Interviewer: The target is an EndoU domain-containing protein from Pseudomonadota.
Target sequence: MVHEVGDIATSPSTKWYAQTGTGGVYTSKGDPAKWVAYEVRDGVRMRVVYQPATGKVITAFPDNAPIPPYKPIK
Starting antibody Fv, heavy then light, each chain numbered sequentially: VH: EVQLVESGGGLVQPGGSLRLSCAASGFTFSRHNMHWVRQATGKGLEWVSGIQLPDVTLYPDSVKGRFTISRENAKNSLYLQMNSLRAGDTAVYYCARIALFVFFNFYGMDVWGQGTTVTVSS VL: DIQMTQSPSTLSASVGDRVTITCRASQSVGSYLAWYQQKPGKAPKLLIYKASSLQSGVPSRFSGSGSGTEFTLTISSLQPDDFATYYCKQDDKPITFGQGTKVEIK

Co-folded model of the target and the binder:
């Protein structure tokens, strides 16, 4: 779990999506934006929420629920 | 052994440019957020720039538009391009590594180089 | 920007003294505060992260406490190696350092 989350958060191949804001580092209100990834490790799909402005992982857990239509971070 | 070594400091006139380098060794460079911190003689520490994974760059207002942080993961190198230098930019410049994520905790700047000196003088 | 104010700016102490340094943030930073030690001519060294967690290899006489806007670094029994300047740093927002506290021999 912790190893997989660290790998997802630091991997160059991770596909990030905008959970808050429109794809930037900050929201329009000036709050640190949250980016989300869904990545598979050892057969388990992990949901990871990350703030690029602070370098923090906000939450991470296995999640097989339908993925919301988040906007991709380019 | 984990090590960071800065270079590229020197004497430059106001309005000039310098490019600082930081060579990393002993760890997986591409997996770490990296920052520059400066310190004028007899003064405190001042954050100058950060590059957050995957490729997000951060600057305080005092250097925004003048300084550019970058990295070359293949060369284990961090850079700071400094343009439009002012006397107030005179300082020792340190590169610093942010510790890896564990348990959603912040880990601080756990490895620092020894610094490179930039002097901006007429 | 969050302003970090340390007190005192300079502190004179003797070996064996209990030393307390405070750091105040202009806005809450939660627990996202670190303490650094710097000796003359050397790079800073991380002591405490996330307000109260001791970095590996740092002597147990160092401790940190606080949350929100008020934080304290304590040295329970000052040693000769501890005469240095100490900085707090917040990273809940864009990083800012306190102005430093110099601990000098009395």
């Amino acid at each position: 779990m912790v190893h997989e989350v660290g790998d997802i958060a630091t991997s160059p191949s991770t596909k990030w999506y905008a959970q808050t804001g429109t794809g930037g580092v900050y929201t329009s209100k000036g709050d640190p934006a949250k980016w989300v990834a869904y990545e598979v490790r050892d057969g388990v799909r992990m949901r990871v929420v990350y703030q690029p402005a602070t370098g923090k992982v906000i939450t991470a857990f296995p999640d097989n629920a339908p993925i919301p239509p988040y906007k991709p971070i380019k | 052994e984990v090590q960071l070594v800065e270079s590229g400091g020197g004497l430059v006139q106001p309005g000039g440019s310098l490019r600082l380098s930081c060579a990393a060794s002993g760890f997986t460079f591409s997996r770490h957020n990296m920052h520059w911190v400066r310190q004028a003689t007899g003064k405190g520490l001042e954050w100058v720039s950060g590059i957050q994974l995957p490729d997000v760059t951060l600057y305080p207002d005092s250097v925004k538009g003048r300084f550019t942080i970058s990295r070359e993961n293949a060369k284990n190198s961090l850079y700071l391009q400094m343009n439009s230098l002012r006397a107030g930019d005179t300082a020792v410049y340190y590169c610093a590594r942010i510790a890896l994520f564990v348990f959603f905790n912040f880990y601080g700047m756990d490895v620092w180089g020894q610094g490179t000196t930039v002097t901006v003088s007429s | 920007d969050i302003q970090m104010t340390q007190s005192p700016s300079t502190l004179s102490a003797s070996v064996g003294d209990r030393v307390t340094i405070t750091c105040r943030a202009s806005q809450s930073v939660g627990s996202y505060l670190a303490w650094y030690q710097q000796k003359p001519g050397k790079a800073p060294k991380l002591l405490i992260y996330k307000a109260s967690s001791l970095q590996s290899g740092v002597p147990s006489r160092f401790s940190g406490s606080g949350s929100g806007t008020e934080f304290t670094l304590t040295i329970s029994s000052l040693q000769p190696d501890d005469f240095a300047t100490y900085y707090c740093k917040q990273d809940d927002k864009p990083i800012t350092f306190g102005q430093g506290t110099k601990v000098e021999i009395k």
Structures and outcomes alike are computed, not measured: each change in binding reflects how a structure prediction model scores that variant's interface. The first variant carries heavy L53F in CDR-H2 + heavy F103E in CDR-H3. What happens?

Designer: Predicted affinity increases, so both substitutions enter the template, our running best design. Heavy L53 rests against target T10 and its backbone hydrogen-bonds to target Y50; F53 keeps both contacts. Heavy F103 covers target V2, while E103 has no steady contact. The pose shifts, and heavy F101 now reaches target V2, V5 and G6, though heavy R31 loses contacts with target D7 and T10, and light D92 loses its salt bridge with target K56. The new F101 contacts may explain the gain, but neither substitution can be credited alone.

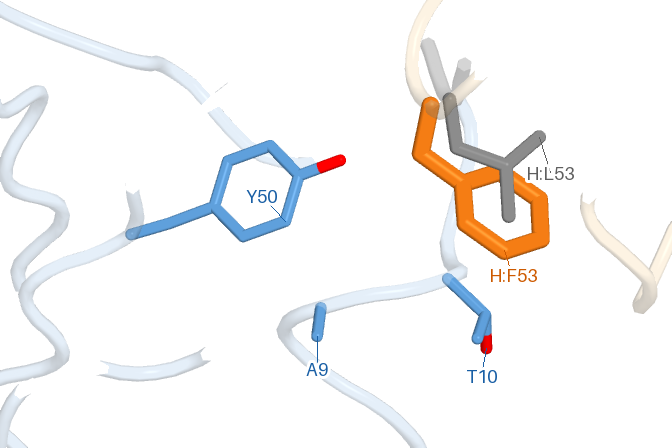
Heavy L53F with target A9, T10 and Y50; the old side chain is gray, the new one orange and the target's residues blue. Only one of the repeated predictions is pictured each time, with dashes for its possible hydrogen bonds; the description keeps to bonds found in a majority of the models.

Interviewer: Next come heavy F101Y + heavy Y107H, both in CDR-H3, + light D91R in CDR-L3. How does that variant fare?

Designer: It is predicted to bind far more weakly, and the template stays as it was. Heavy F101 lies against target V2, V5, G6 and V57; Y101 holds none of them steadily. Heavy Y107 only grazes target K56, and H107 does little more. Light D91 forms a salt bridge with target K56, which R91 cannot, though light D92 picks one up. A likely factor is charge: R91 puts a positive group where a negative one faced a lysine.

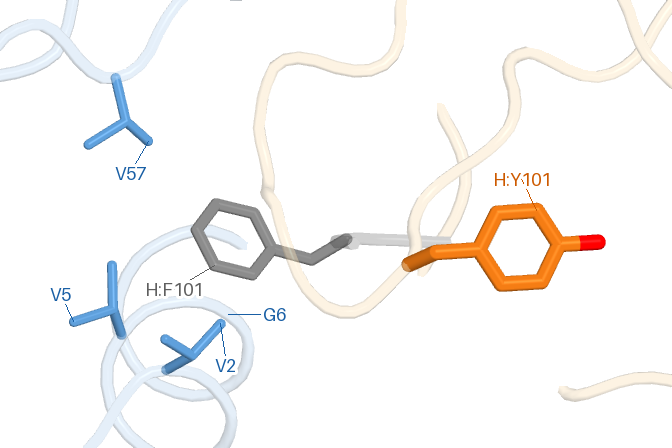
Heavy F101Y with target V2, V5, G6 and V57.

Interviewer: Now heavy S30N in CDR-H1 + heavy Q52H in CDR-H2 + light P94L in CDR-L3. Does the prediction move?

Designer: Yes, this variant is predicted to bind more tightly, and it becomes the template. The clearest change is at heavy 52. The Q52 side chain hydrogen-bonds to the backbone of target P52; H52 keeps that bond, adds one to the backbone of G55, and lies against T54 and G55. Heavy N30 and light L94 make only slight contacts, with target T10 and Y26. Heavy Y107 gains contact with target K56, while heavy V56 and F106 lose some of theirs. The extra H52 contacts probably help, but the three substitutions came together.

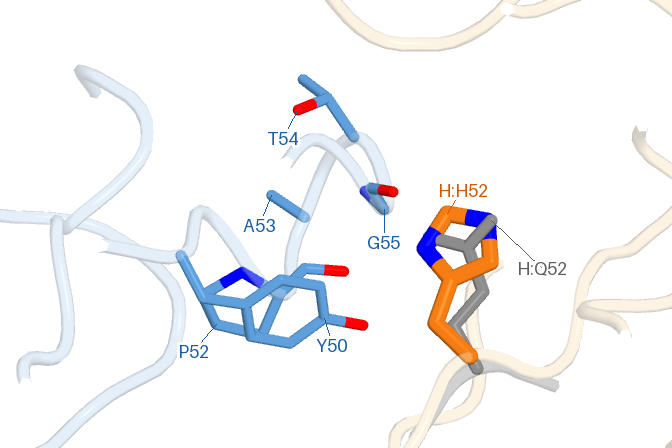
Heavy Q52H with target Y50, P52, A53, T54 and G55.

Interviewer: On that template, take heavy R31G in CDR-H1 + heavy F104L in CDR-H3 + light D91P in CDR-L3.

Designer: Predicted affinity decreases sharply, so nothing is carried forward. In the template, heavy R31 pairs with target D7 and touches T10, heavy F104 covers V57 and A60, and light D91 bridges to K56 and hydrogen-bonds to it through its backbone. The model can't place this variant reliably, so its new contacts are unreadable. Losing two charged partners, R31 and D91, is a plausible reason.

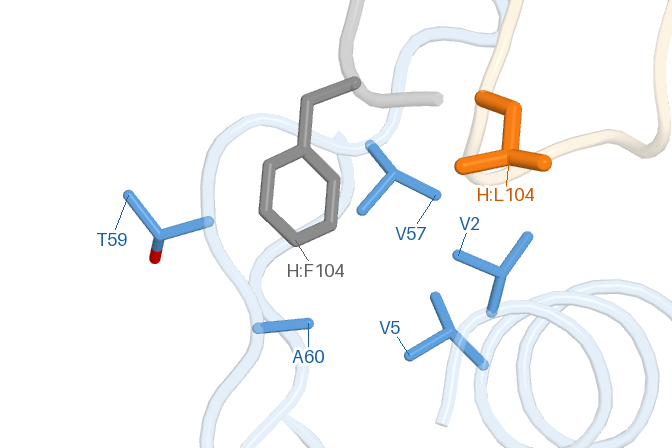
Heavy F104L, laid onto the earlier design's pose, with target V2, V5, V57, T59 and A60.

Interviewer: What about heavy F53H in CDR-H2 + heavy Y107F in CDR-H3 + light Y32R in CDR-L1?

Designer: These three together are predicted to destabilize the complex badly; the template stands. Heavy H53 keeps the contact with target T10 and the backbone bond to Y50. Heavy F107 still covers target G55 and K56 but loses the Y107 side chain's hydrogen bond to the backbone of V57. Light Y32 rests on target K56, and R32 stays there with a positive charge of its own. Repulsion between R32 and K56 may contribute.

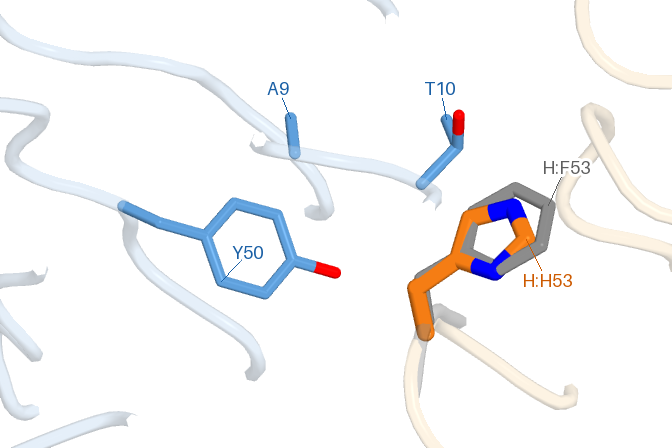
Heavy F53H with target A9, T10 and Y50.

Interviewer: Then heavy L100N in CDR-H3 + light Y32S in CDR-L1 + light D92L in CDR-L3. Which way does that go?

Designer: The variant is predicted to stabilize the complex, and it replaces the template. Light Y32 covers target K56; the smaller S32 hydrogen-bonds to it instead. Light D92 makes only slight contacts with target P32, T54 and K56, and L92 does the same. Heavy N100 just reaches target T10, where L100 had no steady contact. Elsewhere, heavy F104 gains target V5, and heavy N105 pairs backbone to backbone with V57. The polar S32 seems to suit the lysine, though its share of the gain is unknown.

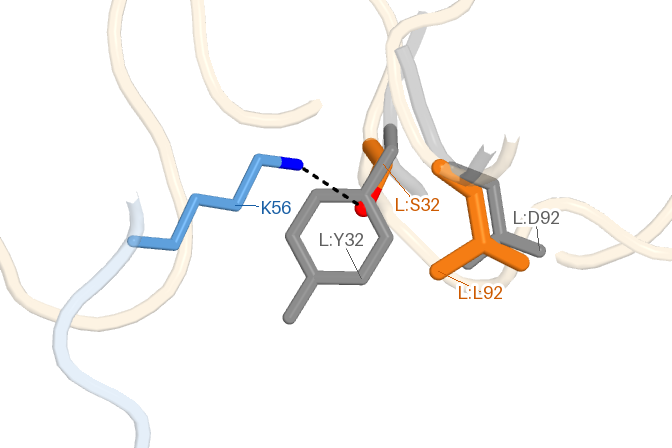
Light D92L and Y32S with target K56.

Interviewer: From the new template, consider heavy R31L in CDR-H1 + heavy V56G in CDR-H2 + light D91E in CDR-L3.

Designer: Predicted affinity falls by a large margin, and the template is unchanged. There, heavy R31 forms a salt bridge with target D7, heavy V56 covers V25 and P52, and light D91 holds K56 by salt bridge and backbone hydrogen bond. No reliable placement emerges for the variant. L31 has no charge to offer D7, which may matter; light E91 keeps its negative charge, so charge loss at that position is not the explanation.

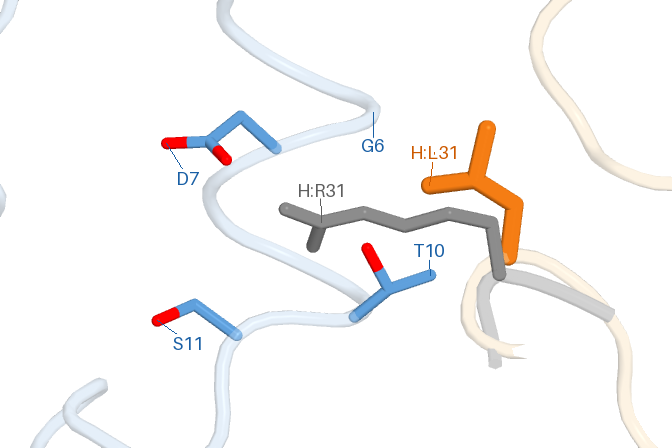
Heavy R31L with target G6, D7, T10 and S11.

Interviewer: And heavy F53V in CDR-H2 + heavy F101R + heavy F104I, the last two in CDR-H3?

Designer: This one is predicted to bind much more weakly, leaving the template in place. Heavy V53 keeps the backbone bond to target Y50 but not the contact with T10. Heavy F101 covers target G6, A9, T10 and V57, and F104 covers V5, V57 and A60; R101 and I104 hold nothing steadily. Heavy N105 also loses its backbone pairing with V57. Three aromatic rings disappear at once, a likely cause.

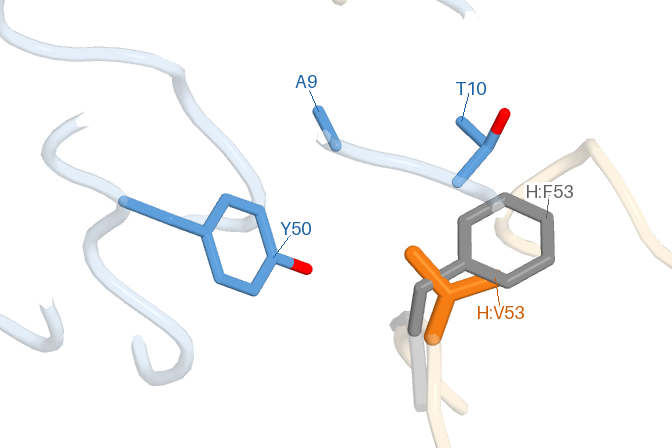
Heavy F53V with target A9, T10 and Y50.

Interviewer: Try heavy N105S + heavy Y107M in CDR-H3 + light D91Y in CDR-L3.

Designer: Predicted affinity decreases, plainly but less drastically, and the template holds. Heavy N105 pairs with target V57 and touches I58; S105 makes only slight contact with K56 and V57. Heavy M107 loses Y107's contact with target K56, although heavy F106 moves onto that lysine. Light Y91 gives up both bonds to K56 and just reaches T54. Losing the negative charge opposite K56 is one plausible reason.

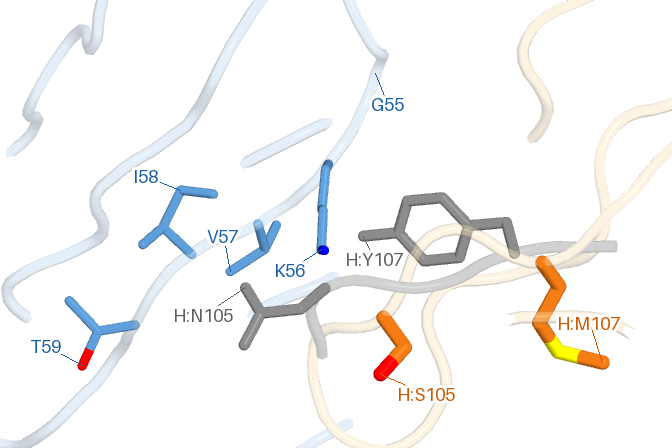
Heavy N105S and Y107M with target G55, K56, V57, I58 and T59.

Interviewer: How about heavy F53L + heavy L58D, both in CDR-H2, + light D91W in CDR-L3?

Designer: It is predicted to destabilize the complex strongly, so the template remains. Heavy L53 preserves the contacts with target T10 and Y50. Heavy L58 sits against target A53, whereas D58 makes only slight contact. Light W91 keeps the backbone bond to target K56 and lies against it, but the salt bridge is gone. The pose shifts too. An acid facing a nonpolar alanine at 58 is a plausible problem.

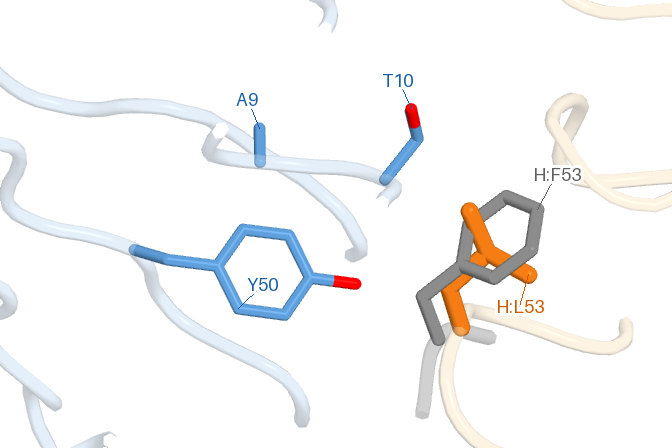
Heavy F53L with target A9, T10 and Y50.

Interviewer: Now three in CDR-H3: heavy F101H + heavy V102M + heavy F104W.

Designer: Predicted affinity is essentially unchanged, so the template is kept. Heavy H101 loses F101's contacts with target G6, A9, T10 and V57. Heavy W104 stays against V5 and V57, adds V2 and drops A60, while M102 only brushes V2. Heavy R31, E103 and F106 gain contacts with target T10, H3 and A9, but the N105 backbone pairing with V57 goes. The large aromatic W104 may help offset the losses.

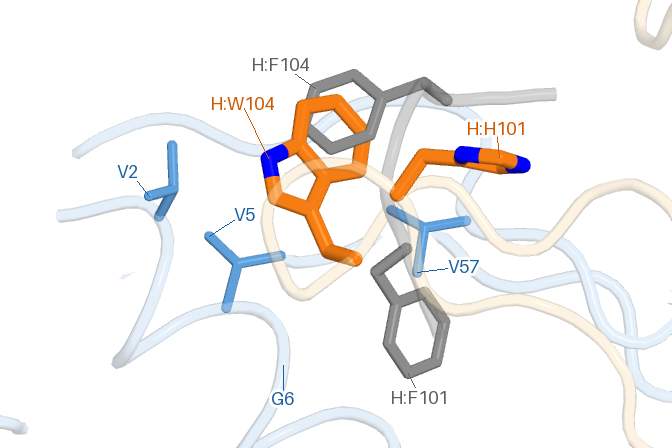
Heavy F104W and F101H, with the old binder laid onto the new pose, and target V2, V5, G6 and V57.

Interviewer: What if heavy N33W in CDR-H1 joins heavy F101I + heavy F104L in CDR-H3?

Designer: The prediction is much weaker binding, and the template carries on. Its heavy N33 side chain hydrogen-bonds to the backbone of target G55, while F101 and F104 cover the patch from V5 to T10 together with V57 and A60. This variant has no trustworthy placement, so the replacements' contacts are unknown. Losing two aromatic rings while adding a bulky W33 could well be too much.

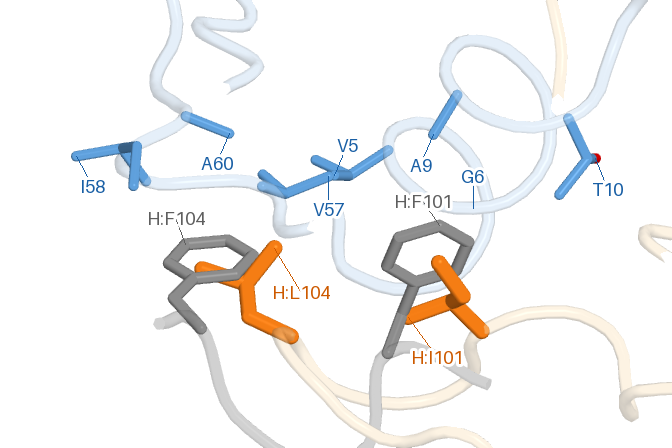
Heavy F104L and F101I with target V5, G6, A9, T10, V57, I58 and A60.

Interviewer: Next, heavy H52Q in CDR-H2 + heavy E103F + heavy N105D in CDR-H3.

Designer: Predicted affinity drops heavily, and the template stays. The heavy Q52 side chain still hydrogen-bonds to target backbone, at P52 and A53, but loses G55 and the contact with T54. Heavy F103 and V102 gain target V2, yet D105 loses both V57 and I58, and F104 lets go of V5. Q52 lacks histidine's ring, which may explain its smaller contact.

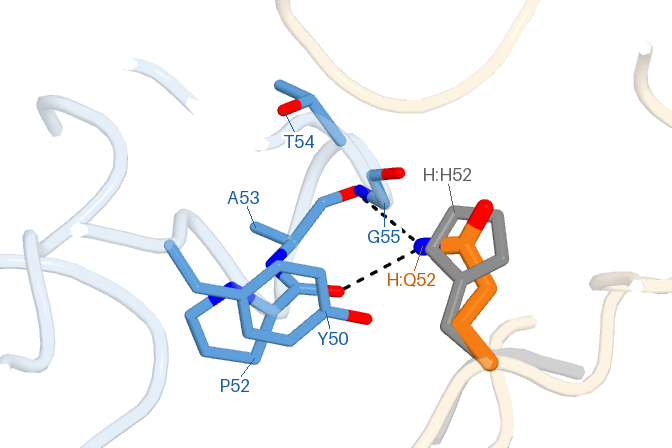
Heavy H52Q with target Y50, P52, A53, T54 and G55.

Interviewer: And heavy R31Y + heavy N33R in CDR-H1 + heavy F104G in CDR-H3?

Designer: Far weaker binding is predicted; the template is untouched. Heavy Y31 trades the salt bridge with target D7 for contact with T10. The heavy R33 side chain actually gains, hydrogen-bonding to the backbone of T54 and G55. But G104 leaves target V5, V57 and A60 uncovered, and the N105 pairing with V57 is lost. Glycine has no side chain to fill that nonpolar site, a likely weakness.

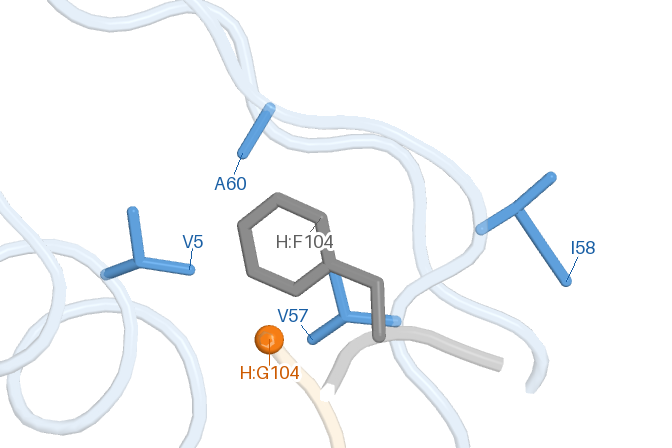
Heavy F104G with target V5, V57, I58 and A60.

Interviewer: Consider heavy N33D in CDR-H1 + heavy H52R in CDR-H2 + heavy Y107K in CDR-H3.

Designer: The variant is predicted to bind far more weakly, so the template persists. Heavy D33 only grazes target G55. The R52 side chain hydrogen-bonds to the backbone of T54 and still covers T54 and G55, but the bonds to P52 and G55 are gone. K107 makes no steady contact, and N105 loses its pairing with V57. K107 brings a positive charge towards target K56, which probably doesn't help.

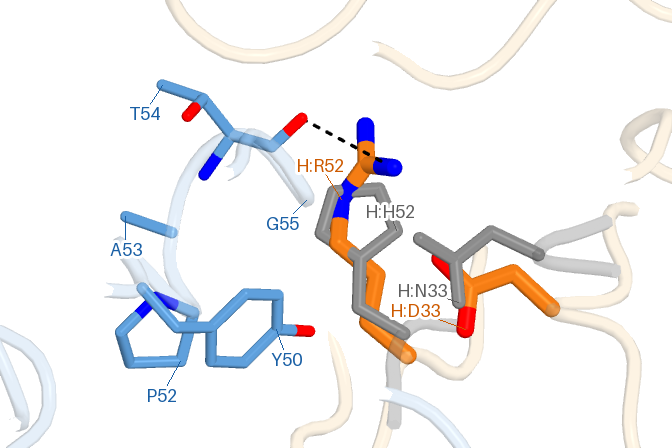
Heavy H52R and N33D with target Y50, P52, A53, T54 and G55.

Interviewer: Then heavy H52Q + heavy F53L in CDR-H2 + heavy N105D in CDR-H3.

Designer: Predicted affinity again decreases greatly, and the template does not change. The Q52 side chain keeps one hydrogen bond, to the backbone of target T54. Heavy L53 retains its contacts with T10 and Y50, so the contacts don't show a cost there. D105 loses V57 and I58, and F104 loses A60, while R31 gains contacts with D7 and T10. The reduced hold at 52 and 105 may account for the drop.

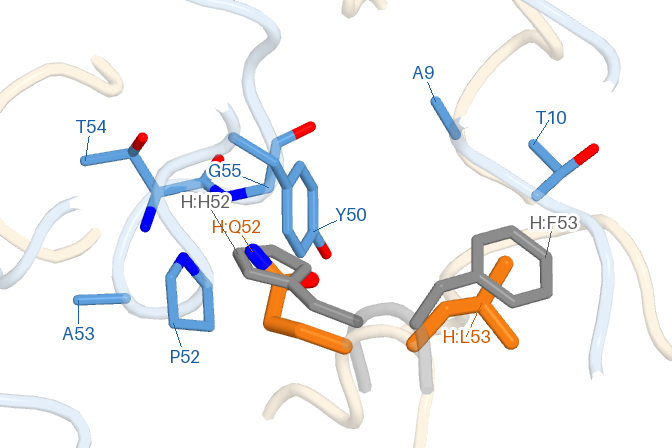
Heavy H52Q and F53L with target A9, T10, Y50, P52, A53, T54 and G55.

Interviewer: Which design ends up best overall?

Designer: The one with heavy L100N + light Y32S + light D92L, built on the two earlier improvements. It is predicted to bind far more tightly than the start.
Best design, heavy then light: VH: EVQLVESGGGLVQPGGSLRLSCAASGFTFNRHNMHWVRQATGKGLEWVSGIHFPDVTLYPDSVKGRFTISRENAKNSLYLQMNSLRAGDTAVYYCARIANFVEFNFYGMDVWGQGTTVTVSS VL: DIQMTQSPSTLSASVGDRVTITCRASQSVGSSLAWYQQKPGKAPKLLIYKASSLQSGVPSRFSGSGSGTEFTLTISSLQPDDFATYYCKQDLKLITFGQGTKVEIK

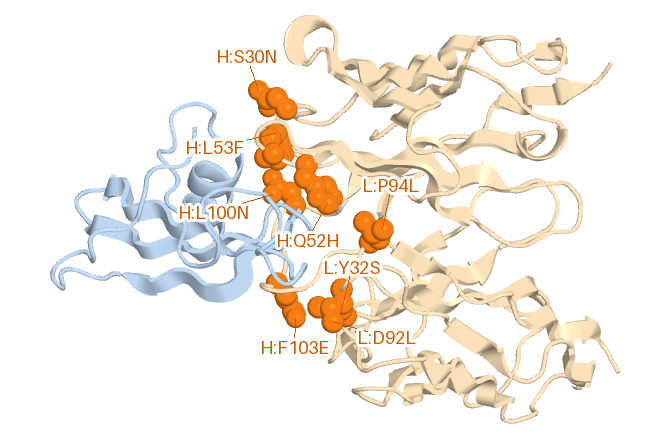
The whole final complex, with the target pale blue, the binder pale orange and the side chains that differ from the start as orange spheres.

Interviewer: So what does this target want from a binder?

Designer: The predictions favor large aromatics at heavy 101 and 104, against the nonpolar patch around target V5, A9, V57 and A60. Position 104 is the firmer case: L, I and G all sit in much weaker variants, while W sits in one that holds level. That same variant carries H101, so F101 is helpful rather than proven essential. F is also favored at heavy 53, though H and L keep its contacts.

Charge should complement the target. Heavy R31 suits target D7, and G, L and Y there all accompany large losses. Light D91 suits K56; no replacement fares well, not even E, though always alongside other substitutions. Positive charge near K56, as with light R32, light R91 or heavy K107, is best avoided.

Around target P52 to G55, the predictions favor heavy N33 and H52, whose side chains bond to the backbone, with small nonpolar V56 and L58 beside them; an acid at 58 looks unwise. Heavy N105 and Y107 are also worth keeping, and light S32 suits K56. Since substitutions were always tested in groups, these are leanings, not isolated effects.